# Designing a minibinder for a TonB C-terminal domain

A proline sits partway along one strand of the target, offering a nonpolar ring to pack against and a carbonyl oxygen, but no backbone NH. The target is a TonB C-terminal domain-containing protein from Chryseobacterium, and an 84-residue minibinder lays its own fourth strand alongside that one.

Target sequence: MKKLLAFILCLGSVLVFSQVKETESPPFESHSTDTHPSEEPKQAEYPRGINVFMREVSQKIDIKRIRGTGQVRANAKFSVNAQGEIEKISITGSNETMNKEVERVMKSMKTKWTPGEYKGSPVETWYTLPFIVNFDN

Starting binder sequence: GEIEEVELELPEDGEVVTVYKEVDEDGNDIFIAPPPPAPESEEEAARNERRFERMARRLARRYPPFILAFLYLPNLPPEALLAQ

Modelled complex:
Amino acid sequence: MKKLLAFILCLGSVLVFSQVKETESPPFESHSTDTHPSEEPKQAEYPRGINVFMREVSQKIDIKRIRGTGQVRANAKFSVNAQGEIEKISITGSNETMNKEVERVMKSMKTKWTPGEYKGSPVETWYTLPFIVNFDN
Amino acid sequence: GEIEEVELELPEDGEVVTVYKEVDEDGNDIFIAPPPPAPESEEEAARNERRFERMARRLARRYPPFILAFLYLPNLPPEALLAQ
């Protein structure tokens, strides 16, 4: 199931990757070579780091609003626009109350990000944030 | 609350991973898996997916209830970046 979902996303991205498949060039360790703007794409950055964002969202999720058994999963897809604002929130998952709770929390997040960049210009970037809630058995 | 590092020995292969644990206001455990490096292949992305699923299974043995969150970087490069 998850492998099929990742496969579908990769197929959608493959058309784009065909043009940039040479991203395996060695950009792992950036060198401060010049004063030119970086040509490598940059992800958006949350104040104090992406782990802080993940913690803040997870802290706001109220398990009491979610009905289920075992483990339930929801994927929160969202964009960070060129102004650093979260938008275009879409939650997917099989548990309706889980999806609603994740959506409620994601929409409550107001702190601005530093937007992603491409060739020195701010750009919209997209992220997927999966959550798994495990209920008391 | 305080952030604690927790080492997990994953089922099936014994891989040891570290997650960050904290507690919400209601006393539920929250686990944050550090994002892996952006995958360079679909196979690597699938391995990241399976590893996160094994984390959830391992945690379920000790920590009900909990919330586990990860960030998947298979969105890189974002389509918006490539369209610009």
């Amino acid at each position: 199931m998850k492998k099929l979902l990742a496969f579908i996303l990769c197929l959608g991205s493959v058309l784009v990757f065909s043009q940039v498949k040479e991203t395996e060039s060695p950009p792992f360790e950036s060198h401060s070579t010049d004063t030119h703007p970086s040509e490598e794409p940059k992800q958006a950055e949350y104040p104090r780091g992406i782990n802080v964002f993940m913690r803040e969202v997870s802290q706001k999720i109220d398990i009491k609003r979610i009905r289920g058994t075992g483990q339930v999963r929801a994927n929160a897809k969202f964009s960070v626009n060129a102004q650093g604002e979260i938008e275009k929130i879409s939650i997917t998952g099989s548990n309706e109350t889980m999806n609603k709770e994740v959506e409620r929390v994601m929409k409550s997040m107001k702190t601005k990000w530093t937007p992603g960049e491409y060739k020195g210009s701010p750009v919209e970037t997209w992220y997927t944030l999966p959550f798994i809630v495990n209920f008391d058995n | 609350g305080e952030i604690e590092e927790v080492e997990l020995e994953l089922p099936e292969d014994g891989e040891v991973v570290t997650v960050y644990k904290e507690v919400d206001e209601d006393g539920n455990d929250i686990f944050i898996a550090p994002p892996p490096p952006a995958p360079e292949s679909e196979e690597e992305a699938a391995r990241n997916e399976r590893r996160f699923e094994r984390m959830a299974r391992r945690l379920a043995r000790r920590y009900p209830p909990f919330i586990l969150a990860f960030l998947y970087l298979p969105n890189l490069p974002p389509e918006a970046l490539l369209a610009q």

All structures and outcomes here are computed, and confirming them would take experiments. Each mutant is made from the baseline, the best design so far, and compared with it. Mutations are always in the binder, and target residues are marked as such.

## Mutant 1

Problem: What does L73->P do in the loop after strand 4?

Solution: It ranks far lower. L73 only grazes target Q43, and the mutant cannot be placed with confidence. That light contact explains little, but proline may distort the backbone where it leaves the paired strand.

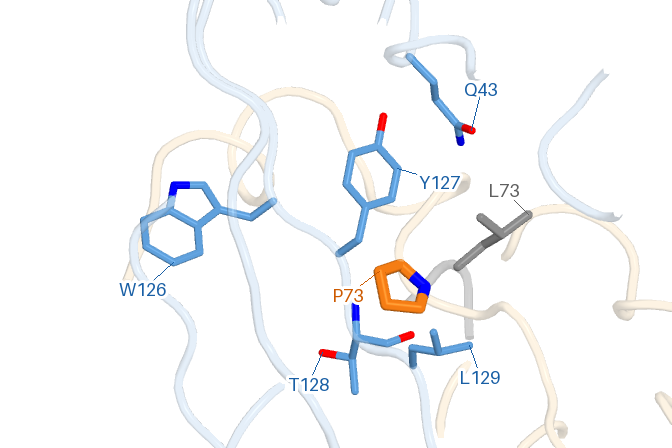
L73->P is laid onto the earlier pose, with the old side chain gray, the new one orange, and target Q43 and W126 to L129 blue. Each close-up shows one of several predicted models, with close polar atoms joined by dashes; only those that persist from model to model count as bonds in the text.

## Mutant 2

Problem: How does the charge reversal E53->R fare in helix 1?

Solution: It is expected to hurt. E53 sits at the edge of contact with target R73, so arginine puts a positive charge beside another. Repulsion is the likely cost. The pose shifts, and a new contact between binder P65 and target D136 does not compensate.

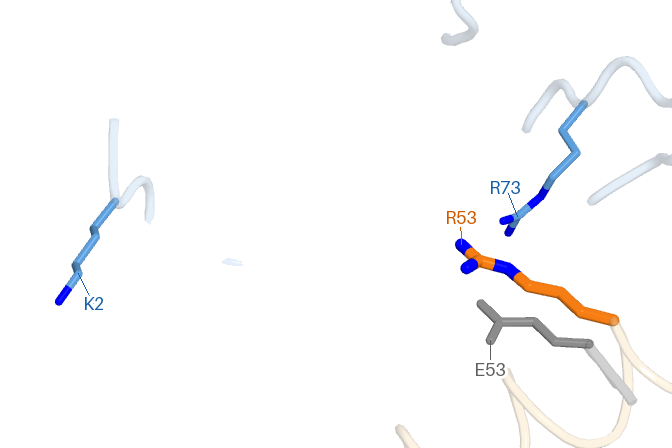
E53->R is shown with target K2 and R73.

## Mutant 3

Problem: What follows from A80->K in helix 2?

Solution: The ranking is essentially unchanged, and the baseline stays. Although the pose shifts, neither alanine nor lysine keeps a contact with the target, which probably leaves room for a longer, charged side chain.

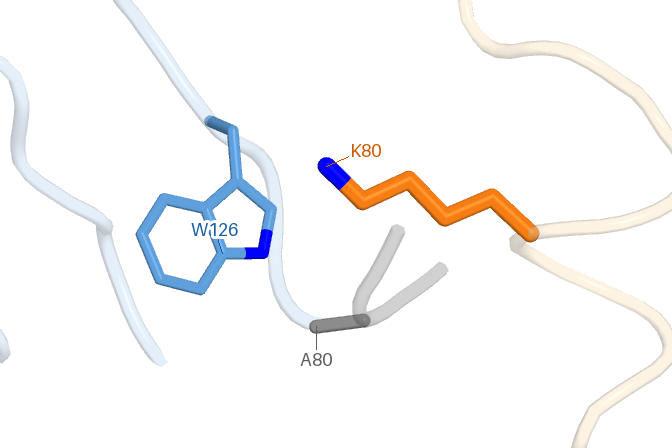
A80->K appears near target W126, with the old binder laid onto the new pose.

## Mutant 4

Problem: Does E22->V, in strand 2, help or hurt?

Solution: The calculation strongly disfavors it. E22 lies against target R55, forms a salt bridge with it, and hydrogen-bonds to target Q59. Valine's side chain can supply neither polar interaction, which may be why no reliable pose emerges.

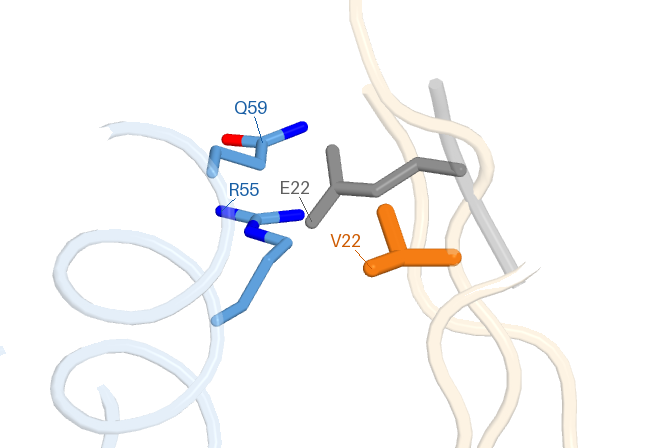
E22->V is shown with target R55 and Q59.

## Mutant 5

Problem: Where does N28->V, in strand 3, rank?

Solution: It ranks about level and is not kept. Asparagine and valine both rest against target I63, so a more hydrophobic residue of similar size apparently adds little.

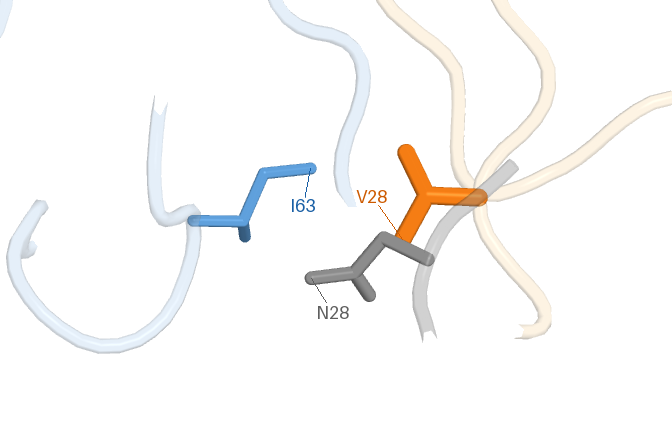
N28->V is drawn beside target I63.

## Mutant 6

Problem: What is the effect of I32->V + L71->I, in strands 3 and 4?

Solution: The modelled interface improves, and this mutant becomes the baseline. The smaller V32 still meets target M54 and R55. I71 keeps leucine's contacts with target I50, M54, Y127 and L129 and adds target F78, while binder P74 settles against target Q43. Isoleucine branches closer to the backbone and may fit this hydrophobic patch better, but this comparison cannot separate the mutations.

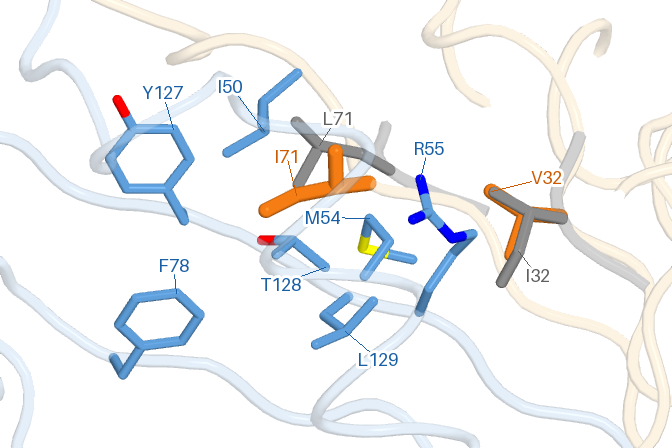
I32->V + L71->I is shown among target I50, M54, R55, F78, Y127 and L129.

## Mutant 7

Problem: How does V23->N + L81->K, in strand 2 and helix 2, compare?

Solution: It ranks lower. V23 only brushes target Q59, and N23 holds no lasting contact. Position 81 has none in either this baseline or the mutant. The contacts do not explain the result, although asparagine generally suits a strand less well than valine.

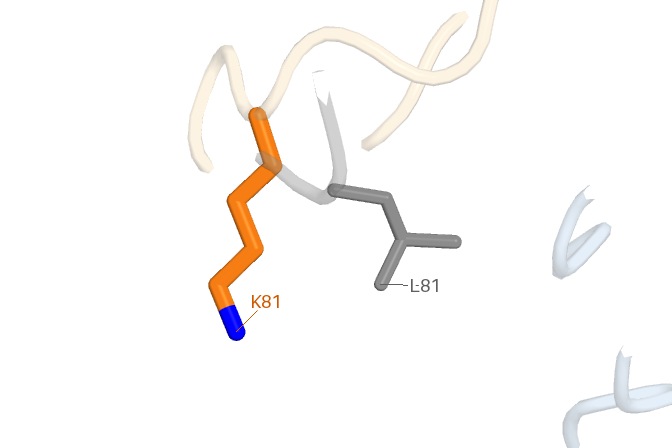
L81->K is shown with the old binder laid onto the new pose and no target residue near enough to draw.

## Mutant 8

Problem: What happens with A60->L in helix 1?

Solution: It is expected to hurt badly. A60 lies just within reach of target Q71 and N134, and leucine leaves the binder without a dependable pose. The space may be too tight for much more than a methyl group.

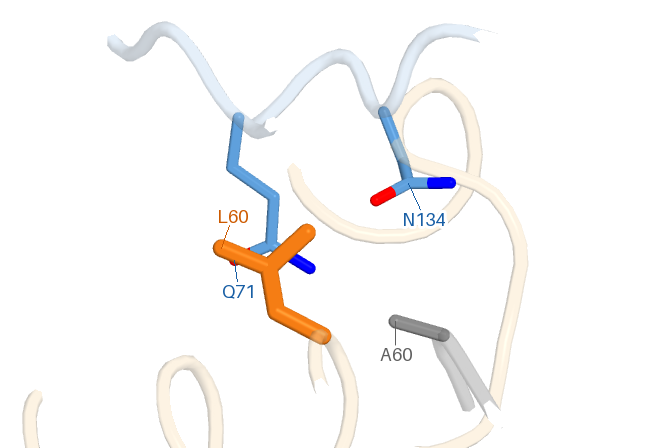
A60->L is laid onto the earlier pose beside target Q71 and N134.

## Mutant 9

Problem: What comes of Y72->A + P74->E, in strand 4 and the following loop?

Solution: The modelled interface deteriorates sharply. Y72 pairs its backbone with target T128 and leans on target T128 and P130, while P74 meets target Q43, T125 and Y127. Their replacements only skim the surface. In the shifted pose, L73 reaches target Y127, but F70 loses its backbone bond to target P130, and E22 and V32 stop packing against target R55. The two rings may steady this end of the strand, though their shares are unknown.

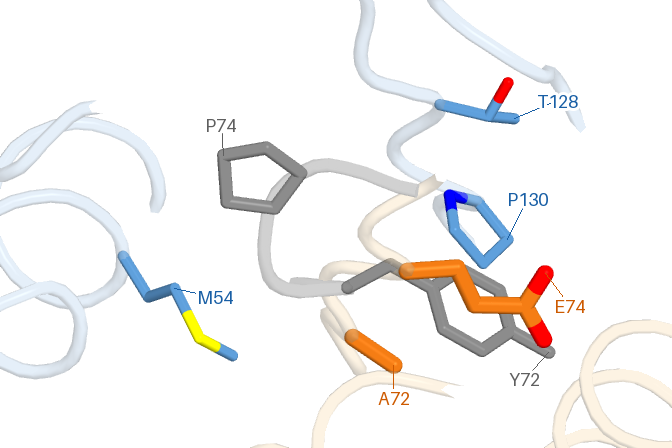
Y72->A + P74->E is shown with target M54, T128 and P130, the old binder laid onto the new pose.

## Mutant 10

Problem: How does the calculation treat N28->W + E53->I, in strand 3 and helix 1?

Solution: The pair is disfavored. W28 keeps target I63 and extends to target V133, N134 and F135. P74 gains a backbone hydrogen bond to target Q43, and L81 meets target Y118. However, I53 merely touches target R73, where E53 forms a salt bridge in this baseline. D26 also loses its bridge to target K64, along with its closeness to the like-charged target D62. The lost charge pairs may outweigh the added packing.

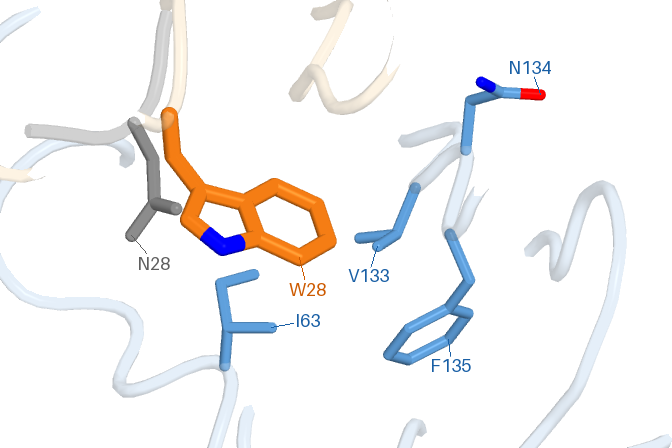
N28->W is drawn with target I63, V133, N134 and F135.

## Mutant 11

Problem: What does L68->A do in strand 4?

Solution: The mutant ranks much lower. The backbone hydrogen bond to target I132 survives, but the pose shifts: F66 moves against target I132 and N28 leaves target I63. Leucine's bulk may support the binder's own structure, since its direct contact does not account for the drop.

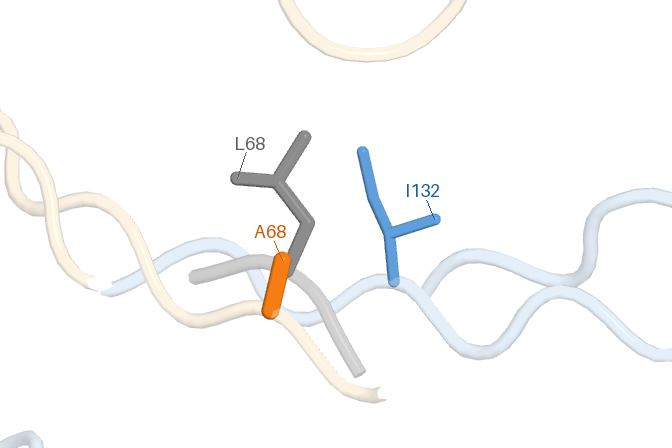
L68->A appears beside target I132.

## Mutant 12

Problem: Is I30->M, in strand 3, expected to help or hurt?

Solution: It is expected to hurt. Both residues lie against target S58 and Q59, so the contacts offer no explanation. A stiff, branched isoleucine may suit the strand better than flexible methionine.

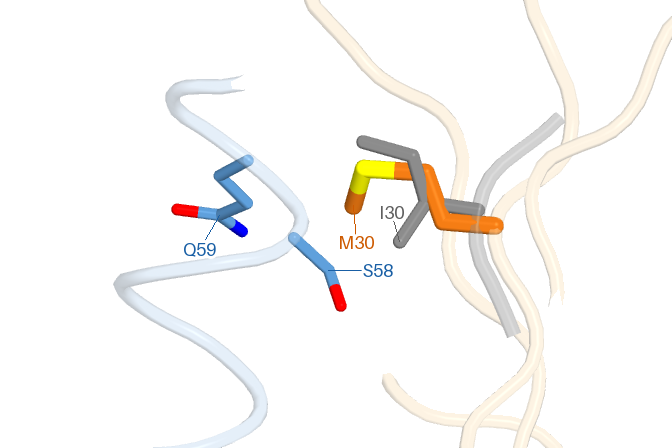
I30->M is shown with target S58 and Q59.

## Mutant 13

Problem: Where does V32->I, in strand 3, rank?

Solution: It ranks higher and becomes the baseline. The restored isoleucine contacts target M54 and R55 as valine does, perhaps filling the space more fully, and V23 gains a backbone hydrogen bond to target Q59. Only L71->I now differs from the start, which isolates it as the useful mutation in mutant 6.

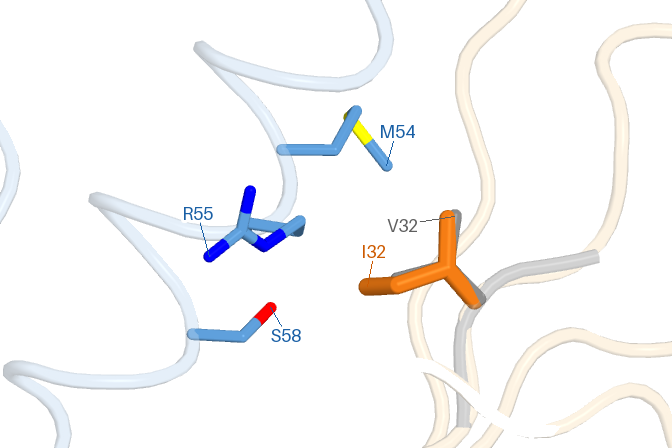
V32->I is shown with target M54, R55 and S58, the old binder laid onto the new pose.

## Mutant 14

Problem: What is the effect of D26->W + E49->A, in a loop and helix 1?

Solution: The modelled interface deteriorates greatly. D26 bridges to target K64 despite the nearby negative target D62, and E49 bridges to target R73. W26 instead rests on target K60 and D62, and A49 has no lasting partner. As the pose shifts, I3, V23 and F52 lose contacts with target R55, Q59 and R73, respectively. Removing the salt bridges is a plausible cause, but neither mutation is tested alone.

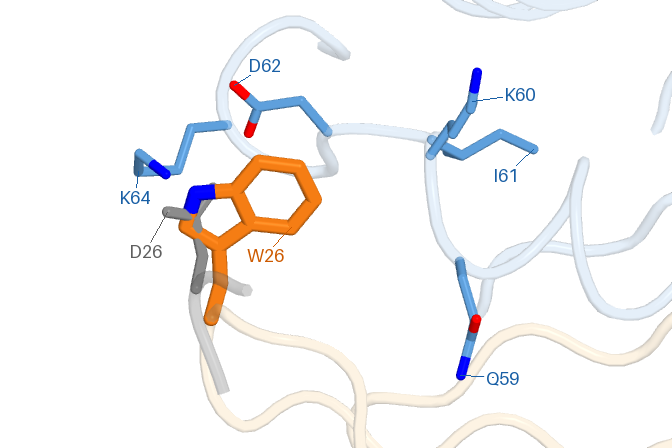
D26->W is drawn with target Q59 to D62 and K64.

## Mutant 15

Problem: How does F66->N fare at the start of strand 4?

Solution: It is heavily disfavored by the calculation. N66 keeps the backbone bond to target N134 but loses the ring's packing there. The pose shifts, F52 leaves target F131, and V23 loses its bond to target Q59. As at position 68, backbone pairing alone seems insufficient.

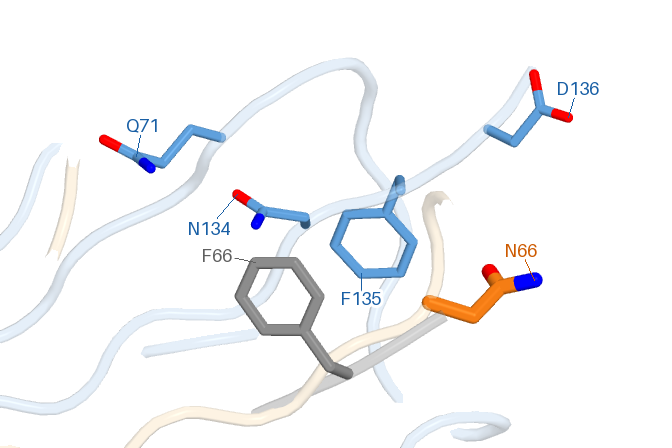
F66->N is shown with target Q71, N134, F135 and D136.

## Mutant 16

Problem: What follows from D26->F + F52->Y, in a loop and helix 1?

Solution: The pair ranks far lower. F26 trades the salt bridge to target K64 for contact with target K60, I61 and D62. F52 nestles among target R73, P130, F131 and I132, whereas Y52 holds none of them, and V23's bond to target Q59 also goes. The hydroxyl may fit poorly in that largely nonpolar site, though the lost bridge could matter too.

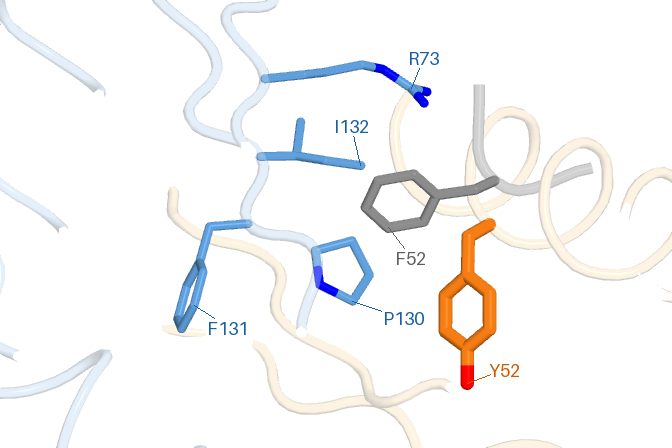
F52->Y appears with target R73, P130, F131 and I132.

## Mutant 17

Problem: How does E49->I + F66->H, in helix 1 and strand 4, compare?

Solution: It is expected to hurt severely, and no trustworthy pose is found. Isoleucine cannot replace E49's salt bridge to target R73, and the smaller, more polar histidine may not reproduce F66's packing against target N134. Either change could be responsible.

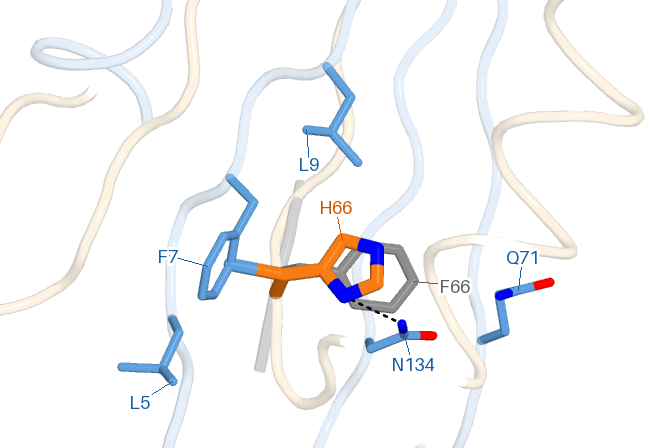
F66->H is drawn with target L5, F7, L9, Q71 and N134.

## Mutant 18

Problem: What happens with F70->Q in the middle of strand 4?

Solution: The calculation favors it, and it becomes the baseline. Q70 keeps the backbone hydrogen bond to target P130 but gives up packing against its ring. Further along, P74, L76 and P77 gain contacts with target W126, K42 and Y118, respectively. Removing the bulky phenyl group may let the following loop settle closer, an indirect gain.

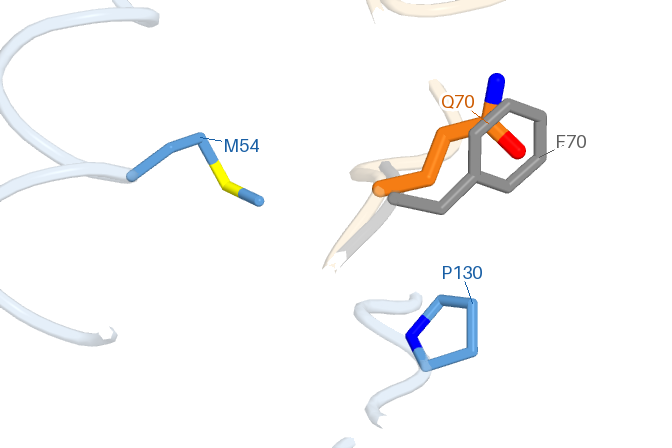
F70->Q is shown with target M54 and P130.

## Mutant 19

Problem: What comes of F66->L + A69->G, both in strand 4?

Solution: This mutant ranks far lower and cannot be confidently placed. In the baseline, F66 pairs with and leans on target N134, and A69 touches target F131. Leucine lacks the flat ring, while glycine removes the methyl group and loosens the backbone, so both may unsettle the strand.

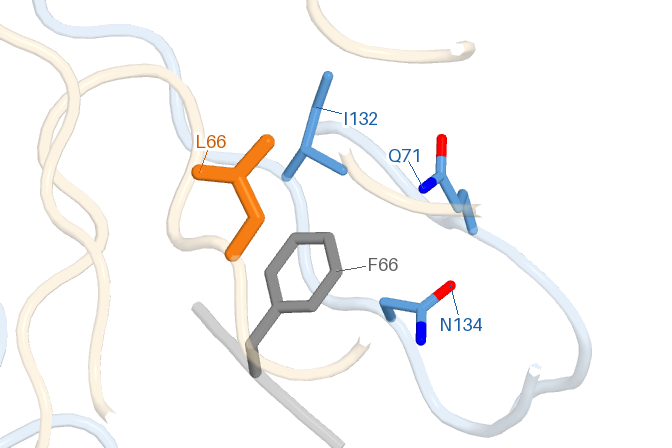
F66->L is laid onto the earlier pose beside target Q71, I132 and N134.

## What the target wants

The best design is mutant 18, which carries L71->I + F70->Q. It ranks far higher than the start, and its interface is predicted with confidence.

Final binder sequence: GEIEEVELELPEDGEVVTVYKEVDEDGNDIFIAPPPPAPESEEEAARNERRFERMARRLARRYPPFILAQIYLPNLPPEALLAQ

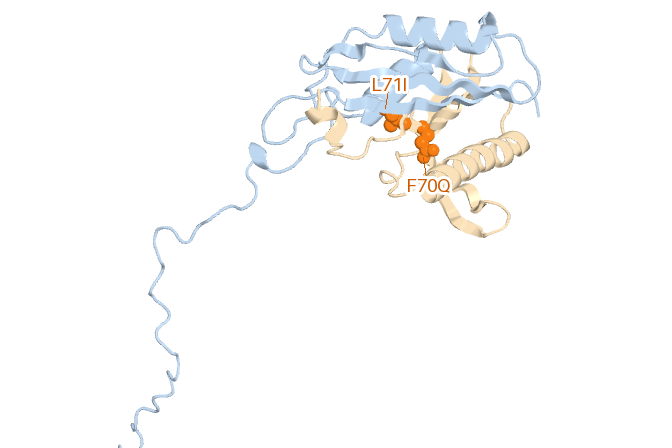
The final complex shows the target in pale blue, the binder in pale orange, and side chains that differ from the start as orange spheres.

The predictions favor a binder strand whose positions 66, 68, 70 and 72 pair with the backbone of target N134, I132, P130 and T128. Along it, they prefer phenylalanine at 66, leucine over alanine at 68, and glutamine over phenylalanine at 70. Isoleucine at 71 suits the hydrophobic patch of target I50, M54, Y127 and L129.

Around that strand, they favor isoleucines at 30 and 32 against the target's helix, and glutamates at 22 and 53 facing target R55 and R73. Evidence from paired mutations also suggests keeping the binder's acidic D26 and E49, aromatic F52 and Y72, small A69 and rigid P74.

The calculation disfavors proline at 73, leucine's bulk at 60, a positive charge beside target R73, and mutants that exchange salt bridges for hydrophobic contact.